Interviewer: The target is a RelE/ParE family toxin from a Nitrobacteraceae type II toxin-antitoxin system. What surface does the binder cover?

Designer: The toxin's N-terminal strand, the neighbouring helices and a nearby loop. Structures and binding changes alike are computed predictions rather than measurements.

Interviewer: Here is the target: MQLRYSRYVRSDLDTIWDTIAPHGVFTADAWLDKIEARFAQLLQFPYSAPIHSEIAANARALVVERWLVIYSVTSDSVDIIRVVDGARDLSRLDLPTD

And the starting antibody Fv, our first lead: VH: QVQLVQSGAEVKKPGSSVKVSCKASGGSFSFTFISWVRQAPGQGLEWMGWIFPGSGYPNYAQKFQGRVIITADESSNTAYMELNSLKSEDTAVYYCAKDGETVEGGITTVTLGEFKIWGQGTMVTVSS VL: DIVLTQTPLSLPVSLGDQASISCRSSQSLVHSEGNTFLHWYLQKPGQSPKLLIYKVSNRASGVPDRFSGSGSGTDFTLKISRVEAEDLGVYFCSQLDHNPRVTFGAGTKLELK

Predicted starting complex, target first:
């Protein structure tokens, strides 16, 4: 089993950190930890979040409070695609072309 | 270039607990898993479980479920393994190990169970 | 859990011999996308295990080409074309299942006759 991270994931997390950090650096770190912990949860429970075909075929979205972890599942990997604000227009989201 | 440095050897009595630390240097625990593997003297390797740092959701081998607690602190790059209700059969060297990761085309792949980096081991002796 | 059975448990050799170590799994390790998460480690006396071969046949960085891995399904083999003194130690196979959980074979001790 593999865990794969798209090229957007690090910058998505950086953007989230930057949004929260003016309100407290420890708070921003705690939220990133909480979001990142859900990546491991998806390895244990890969089908726990519903399919969101409006984003991409076989895309799933896990809710982490106001954030969404957008991912897909193969037979041997969980692919973390994006981590975005839940209020964002998901139909306009840039996705990796692979 | 990541190195895993473990806490020192411990001698324990039956019924007590031990907590072994594993600190990463030359890199971070970001987006990766830390496993604990033990080896009794003259015996083979036993996988105990893994954790994703910052997660409250470790995965344990069935044999150790209920006795082992694996935790991690991403801000200090340190993982911990605590084994409770120690018995003489728990005398072993305890290793932490990190999965390999590769980056191709901006995609980072972590292969769980492909232990590329190992700590030096921590001897835990349980005797009365 | 998936059981890995290594044979032989002890393999006495002379330096320069070819060596062959078997690892058999209780279930097929082939995933639908063709990956097989079977790995080999070498542990020298007093040292931590070191990754030797990953995903059946891929040599880890710094591993000499006298080591080769092969196999599919349930049957896997590690070969050493010419044993050198630095190759002595205990060889372990490992696998990752879909749970995911890791299991190791019992080990094969490569030792001088």
């Amino acid at each position: 089993m593999q865990l794969r991270y798209s090229r957007y994931v690090r910058s998505d997390l950086d953007t989230i950190w930057d949004t929260i950090a003016p309100h407290g650096v420890f708070t921003a770190d705690a939220w990133l930890d909480k979001i990142e912990a859900r990546f491991a949860q998806l390895l244990q429970f890969p089908y726990s979040a519903p399919i969101h075909s409006e984003i991409a075929a076989n895309a799933r979205a896990l809710v982490v409070e106001r954030w969404l972890v957008i991912y897909s599942v193969t037979s041997d990997s969980v692919d973390i695609i994006r981590v975005v604000d839940g209020a964002r227009d998901l139909s306009r989201l840039d996705l990796p072309t692979d | 270039q990541v190195q895993l440095v473990q806490s020192g050897a411990e001698v324990k009595k039956p019924g007590s607990s031990v907590k072994v630390s594993c600190k990463a240097s030359g890199g971070s625990f970001s987006f990766t898993f830390i496993s604990w593997v033990r080896q009794a003297p003259g015996q083979g390797l036993e996988w105990m479980g893994w954790i994703f740092p910052g997660s409250g959701y470790p995965n344990y081998a069935q044999k150790f479920q209920g006795r082992v607690i694996i935790t991690a602190d991403e801000s200090s790059n340190t993982a911990y393994m605590e084994l409770n209700s120690l018995k003489s059969e728990d005398t072993a060297v305890y290793y932490c190990a990190k999965d390999g990761e590769t980056v191709e085309g901006g995609i980072t792949t972590v292969t769980l169970g492909e232990f590329k980096i190992w700590g030096q081991g921590t001897m835990v002796t349980v005797s009365s | 859990d998936i059981v890995l059975t290594q044979t032989p448990l002890s393999l006495p050799v002379s330096l320069g011999d070819q060596a062959s170590i078997s690892c058999r799994s209780s279930q097929s390790l082939v995933h639908s996308e063709g990956n097989t998460f079977l790995h080999w480690y070498l542990q020298k006396p007093g040292q931590s295990p070191k990754l030797l071969i990953y995903k059946v046949s891929n040599r880890a960085s710094g591993v000499p080409d006298r080591f080769s891995g092969s196999g599919s399904g349930t049957d896997f083999t590690l070969k050493i074309s010419r044993v050198e003194a630095e190759d002595l130690g205990v060889y372990f196979c490992s696998q990752l299942d879909h749970n995911p959980r890791v299991t190791f074979g019992a080990g094969t001790k490569l030792e001088l006759k």

How do they meet?

Designer: Numbering runs sequentially along each chain, and residues not marked heavy or light are the target's. Heavy Thr108, Val110 and Leu112, in CDR-H3, form backbone hydrogen bonds with Tyr5, Leu3 and Met1. Heavy-chain aromatics cover the helices, while CDR-L1 meets Ser75 and Asp76.

Interviewer: The first mutant combines heavy Y57H and light H31N. Heavy Tyr57 has no steady contact, and light His31 rests against Asp76. Should this pair be avoided?

Designer: Yes, predicted binding drops sharply. No reliable pose emerges, and either mutation could be responsible.

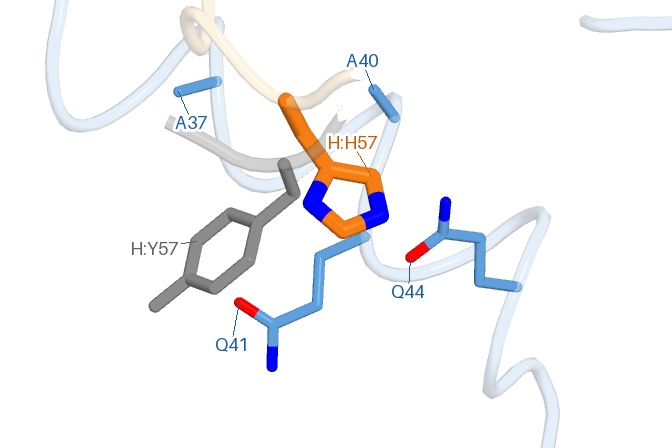
Heavy Y57H overlaid on the earlier pose near Ala37, Ala40, Gln41 and Gln44, with the old side chain gray, the new orange and target residues blue. Here and below, any dashes link polar atoms that lie close in one sampled model; the description keeps to bonds found in a majority of the models.

Interviewer: Heavy Gly100 has no lasting contact, while heavy Leu112 bonds to Met1's backbone. What would you expect from heavy G100A/L112P?

Designer: Expect much weaker binding, with no dependable pose. Proline lacks a backbone NH and could disrupt the strand pairing, though the alanine may contribute too.

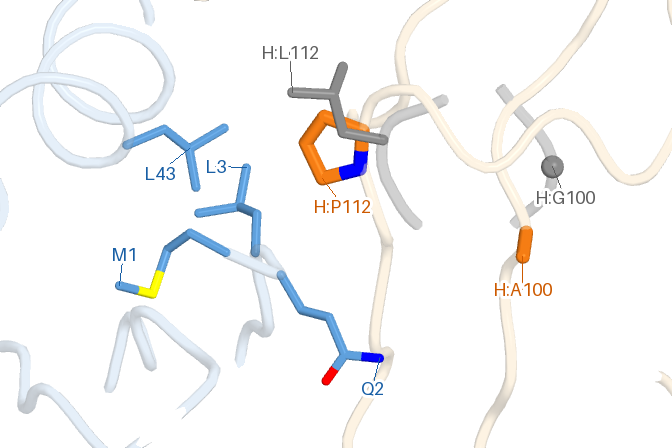
Heavy G100A/L112P with target Met1, Gln2, Leu3 and Leu43.

Interviewer: In CDR-H2, heavy Trp50 makes no consistent contact and heavy Gly54 grazes Asp33 and Ala37. Categorise heavy W50M/G54Y.

Designer: Strongly affinity-reducing, by prediction, and the placement becomes uncertain. Tyrosine might crowd the helix, or losing tryptophan might unsettle the loop.

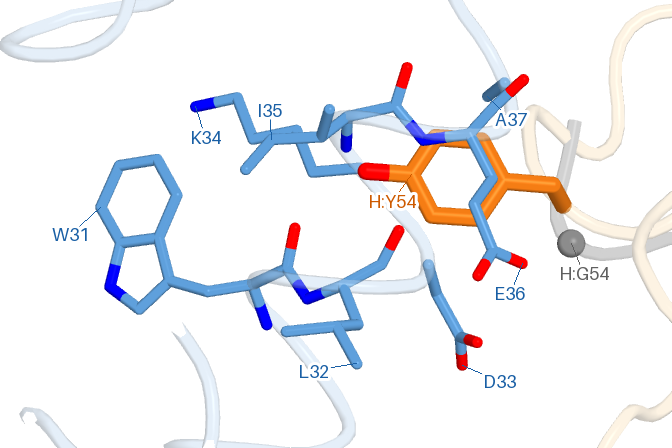
Heavy G54Y overlaid on the earlier pose beside target Trp31 through Ala37.

Interviewer: Heavy Phe31 makes a backbone hydrogen bond with Tyr5 and packs against it, Arg10, Leu13, Glu36 and Phe39. Light Phe37 contacts Met1, Gln2 and Asp76. Does heavy F31N with light F37L compromise binding?

Designer: Yes, severely in the prediction, leaving no convincing pose. Two well-packed rings disappear together, so I can't apportion the loss.

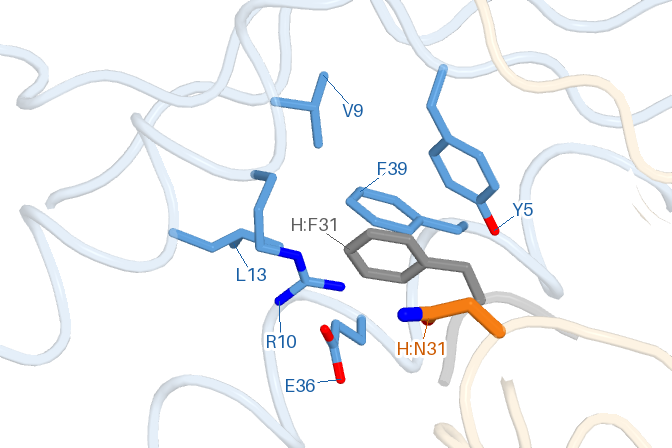
Heavy F31N with target Tyr5, Val9, Arg10, Leu13, Glu36 and Phe39.

Interviewer: Heavy Pro58 has no steady target contact. Does heavy P58Y do anything to binding?

Designer: Not really; it's predicted to be neutral, so it isn't kept. The tyrosine finds no partner either. Neighbouring heavy Tyr57 gains contacts with Ala40, Gln41 and Gln44, while heavy Phe31 and Phe52 lose Phe39, perhaps an even trade.

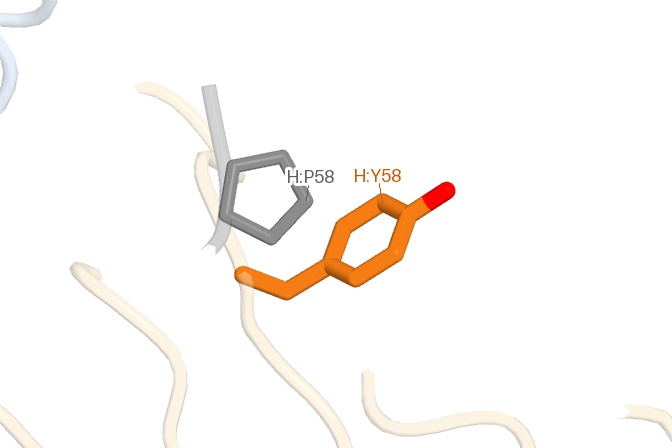
Heavy P58Y, with no target residue close enough to draw.

Interviewer: Light Leu96, in CDR-L3, lies against Met1. Say what light L96D does to the interaction.

Designer: It loosens the modelled interaction greatly, and no trustworthy pose remains. A carboxylate probably makes a poor neighbour for methionine's nonpolar side chain.

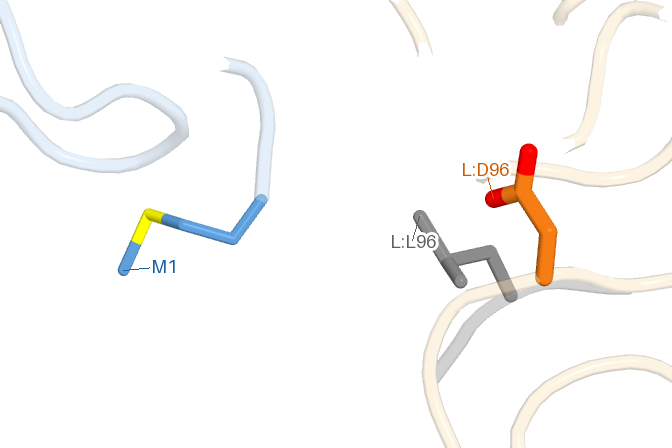
Light L96D with target Met1.

Interviewer: Heavy Val110 pairs its backbone with Leu3. Should heavy V110L be avoided?

Designer: Yes, computed binding falls steeply and the pose is unresolved. Valine branches at its beta carbon, which suits an extended strand. Leucine branches farther out and may support the pairing less well.

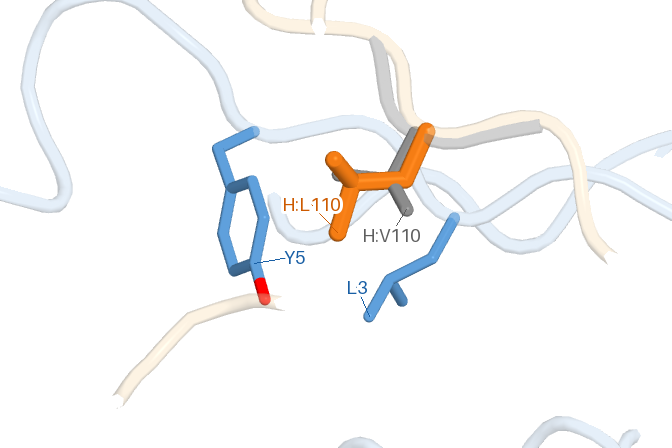
Heavy V110L with target Leu3 and Tyr5.

Interviewer: What would you expect from heavy V110G, at that same position opposite Leu3?

Designer: Expect far weaker binding, again without a credible pose. Glycine can make the same backbone bonds, but its flexibility probably destabilises the strand.

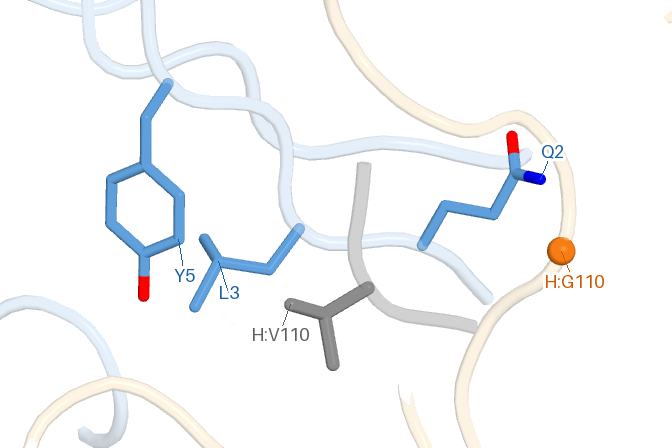
Heavy V110G overlaid on the earlier pose with target Gln2, Leu3 and Tyr5.

Interviewer: Heavy Asn59 just brushes Gln44. Categorise heavy N59R.

Designer: Markedly affinity-reducing in the model, which can't place the binder confidently. So slight an original contact doesn't explain that, although arginine may be hard to accommodate.

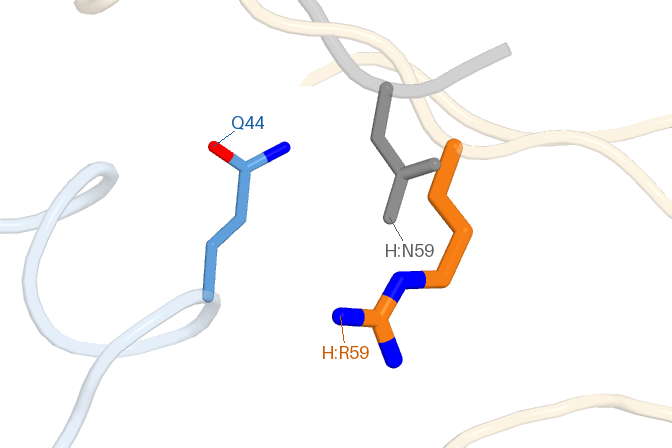
Heavy N59R with target Gln44.

Interviewer: Light Phe37 sits against Met1, Gln2 and Asp76. Does light F37Y compromise binding?

Designer: No, it's a large predicted improvement and becomes the current lead. Tyrosine still packs against Met1 and now hydrogen-bonds to its backbone and to Asp76. The hydroxyl probably satisfies polar groups that phenylalanine could only cover. Light Asn35 gives up its bond to Asp76, while heavy Thr109 gains one to Arg4 and heavy Ser55 reaches Asp33 and Glu36.

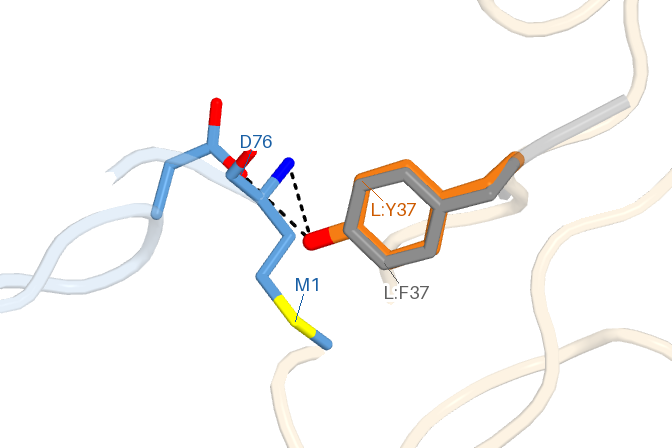
Light F37Y with target Met1 and Asp76, the old binder overlaid on the new pose.

Interviewer: In the current lead, light His31 only skims Met1. Does light H31Y do anything to binding?

Designer: Yes, it's predicted to weaken it. Tyrosine holds no steady contact. Light Asn35 regains its Asp76 bond, but heavy Thr109 loses its bond to Arg4, heavy Phe33 leaves Ala40 and heavy Ser55 leaves Asp33. The larger ring may shift the binder's seating.

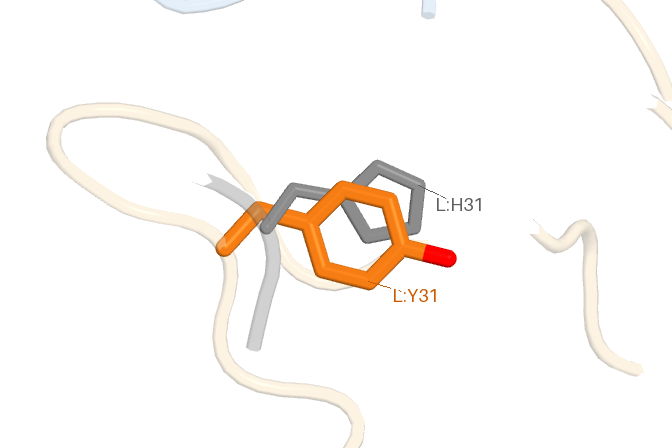
Light H31Y, the old binder overlaid on the new pose, with no target residue close enough to draw.

Interviewer: Heavy Ser30 grazes Arg10, and light Leu96 packs against Met1. Say what heavy S30R with light L96F does.

Designer: It loosens the predicted interaction considerably. Arginine forms a salt bridge with Glu36, but phenylalanine scarcely reaches Met1. The bond from heavy Thr109 to Arg4 goes, as does heavy Ser55's packing on Asp33 and Glu36. Whichever mutation is responsible, a new salt bridge doesn't guarantee a better interface.

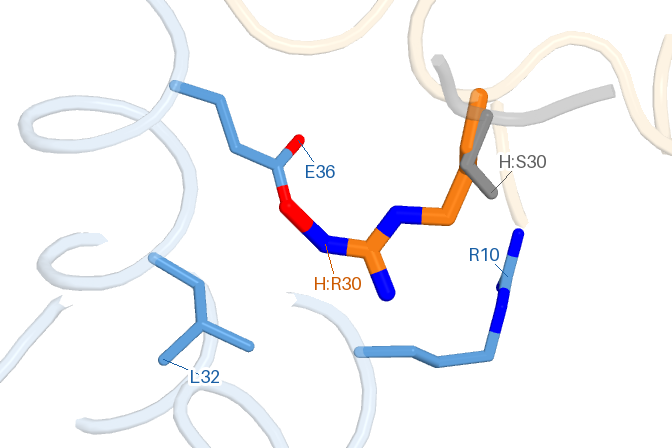
Heavy S30R with target Arg10, Leu32 and Glu36.

Interviewer: Light Glu33 hydrogen-bonds to Tyr47 and rests on Ser75. Should light E33N be avoided?

Designer: No, it boosts predicted binding and joins light F37Y in the current lead. Asparagine only brushes Ser75 and Asp76, so added contacts don't explain the gain. Removing a negative charge near Asp76 plausibly outweighs the lost bond.

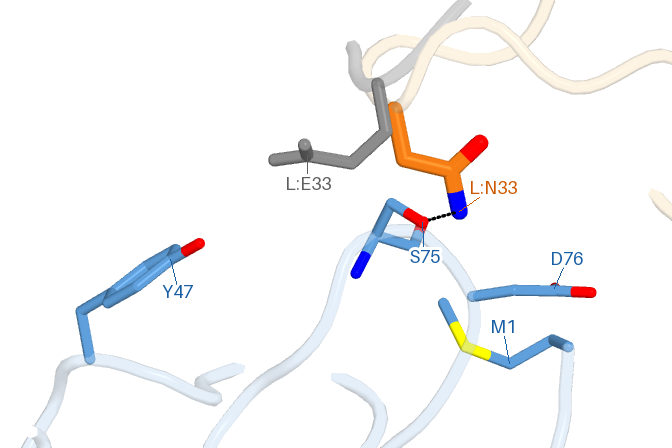
Light E33N with target Met1, Tyr47, Ser75 and Asp76.

Interviewer: Light Asn35 now hydrogen-bonds to Ser75's backbone. What would you expect from light N35Q?

Designer: Expect roughly unchanged binding, so the lead stands. The longer amide packs against Asp76 instead, light Asn33 settles onto Ser75, and heavy Ile107 leaves Arg4. These changes seem to cancel.

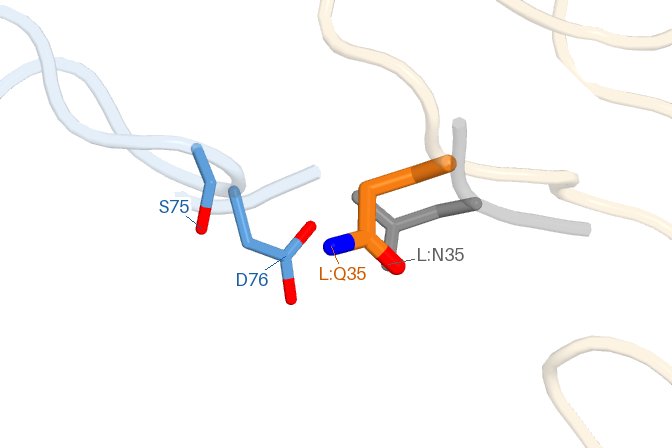
Light N35Q with target Ser75 and Asp76.

Interviewer: Heavy Phe52 contacts Leu3, Glu36, Phe39 and Ala40, and heavy Val110 pairs with Leu3. Categorise heavy F52L/V110I.

Designer: Affinity-enhancing, by prediction, and both are kept. Heavy Leu52 only lightly touches Tyr5, Glu36, Phe39 and Ala40, while heavy Ile110 preserves the backbone pairing. Heavy Leu112 gains packing on Leu3, and heavy Phe31 leaves Glu36. Isoleucine shares valine's beta branch, which could explain why it is tolerated where leucine and glycine weren't, but neither mutation can be credited alone.

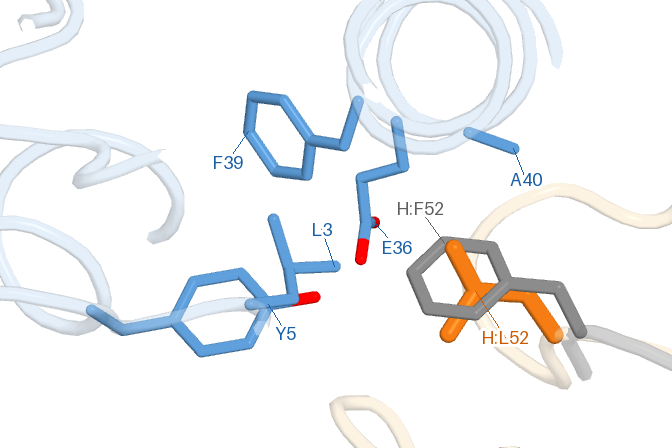
Heavy F52L with target Leu3, Tyr5, Glu36, Phe39 and Ala40.

Interviewer: Which design comes out best overall?

Designer: The one carrying heavy F52L/V110I and light E33N/F37Y. Its modelled interface is confident, and it is predicted to bind far better than the start.

Its sequence is: VH: QVQLVQSGAEVKKPGSSVKVSCKASGGSFSFTFISWVRQAPGQGLEWMGWILPGSGYPNYAQKFQGRVIITADESSNTAYMELNSLKSEDTAVYYCAKDGETVEGGITTITLGEFKIWGQGTMVTVSS VL: DIVLTQTPLSLPVSLGDQASISCRSSQSLVHSNGNTYLHWYLQKPGQSPKLLIYKVSNRASGVPDRFSGSGSGTDFTLKISRVEAEDLGVYFCSQLDHNPRVTFGAGTKLELK

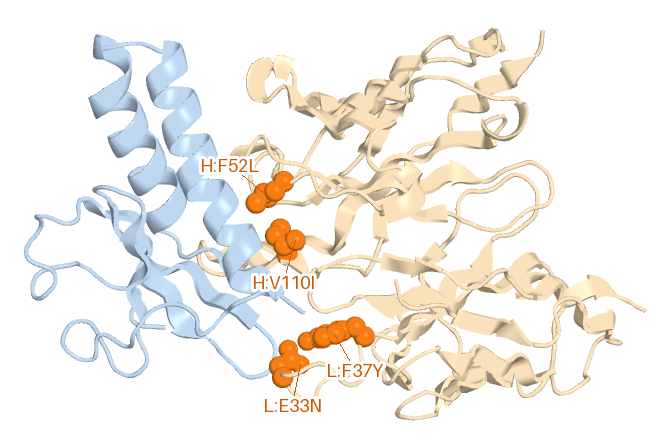
The whole final complex, target pale blue and binder pale orange, with changed side chains as orange spheres.

Interviewer: So what does this target want from a binder?

Designer: The predictions favor a CDR-H3 strand paired with Met1, Leu3 and Tyr5 through heavy positions 112, 110 and 108. Position 110 appears to need beta branching, and heavy Thr109 and Thr111 add hydrogen bonds to Arg4 and Gln2.

They favor nonpolar cover alongside: heavy Phe31 against Tyr5, Arg10 and Leu13, and heavy Phe33 and Leu112 against Leu3 and Leu43. Near Asp76, they prefer tyrosine at light 37 and a neutral amide at light 33, with either asparagine or glutamine at light 35. Light Lys55 supplies a salt bridge to that aspartate.

They disfavor leucine or glycine at heavy 110, arginine at heavy 59, aspartate at light 96 and tyrosine at light 31. Proline at heavy 112, tyrosine at heavy 54 and asparagine at heavy 31 are suspect too, though each appears only alongside another mutation.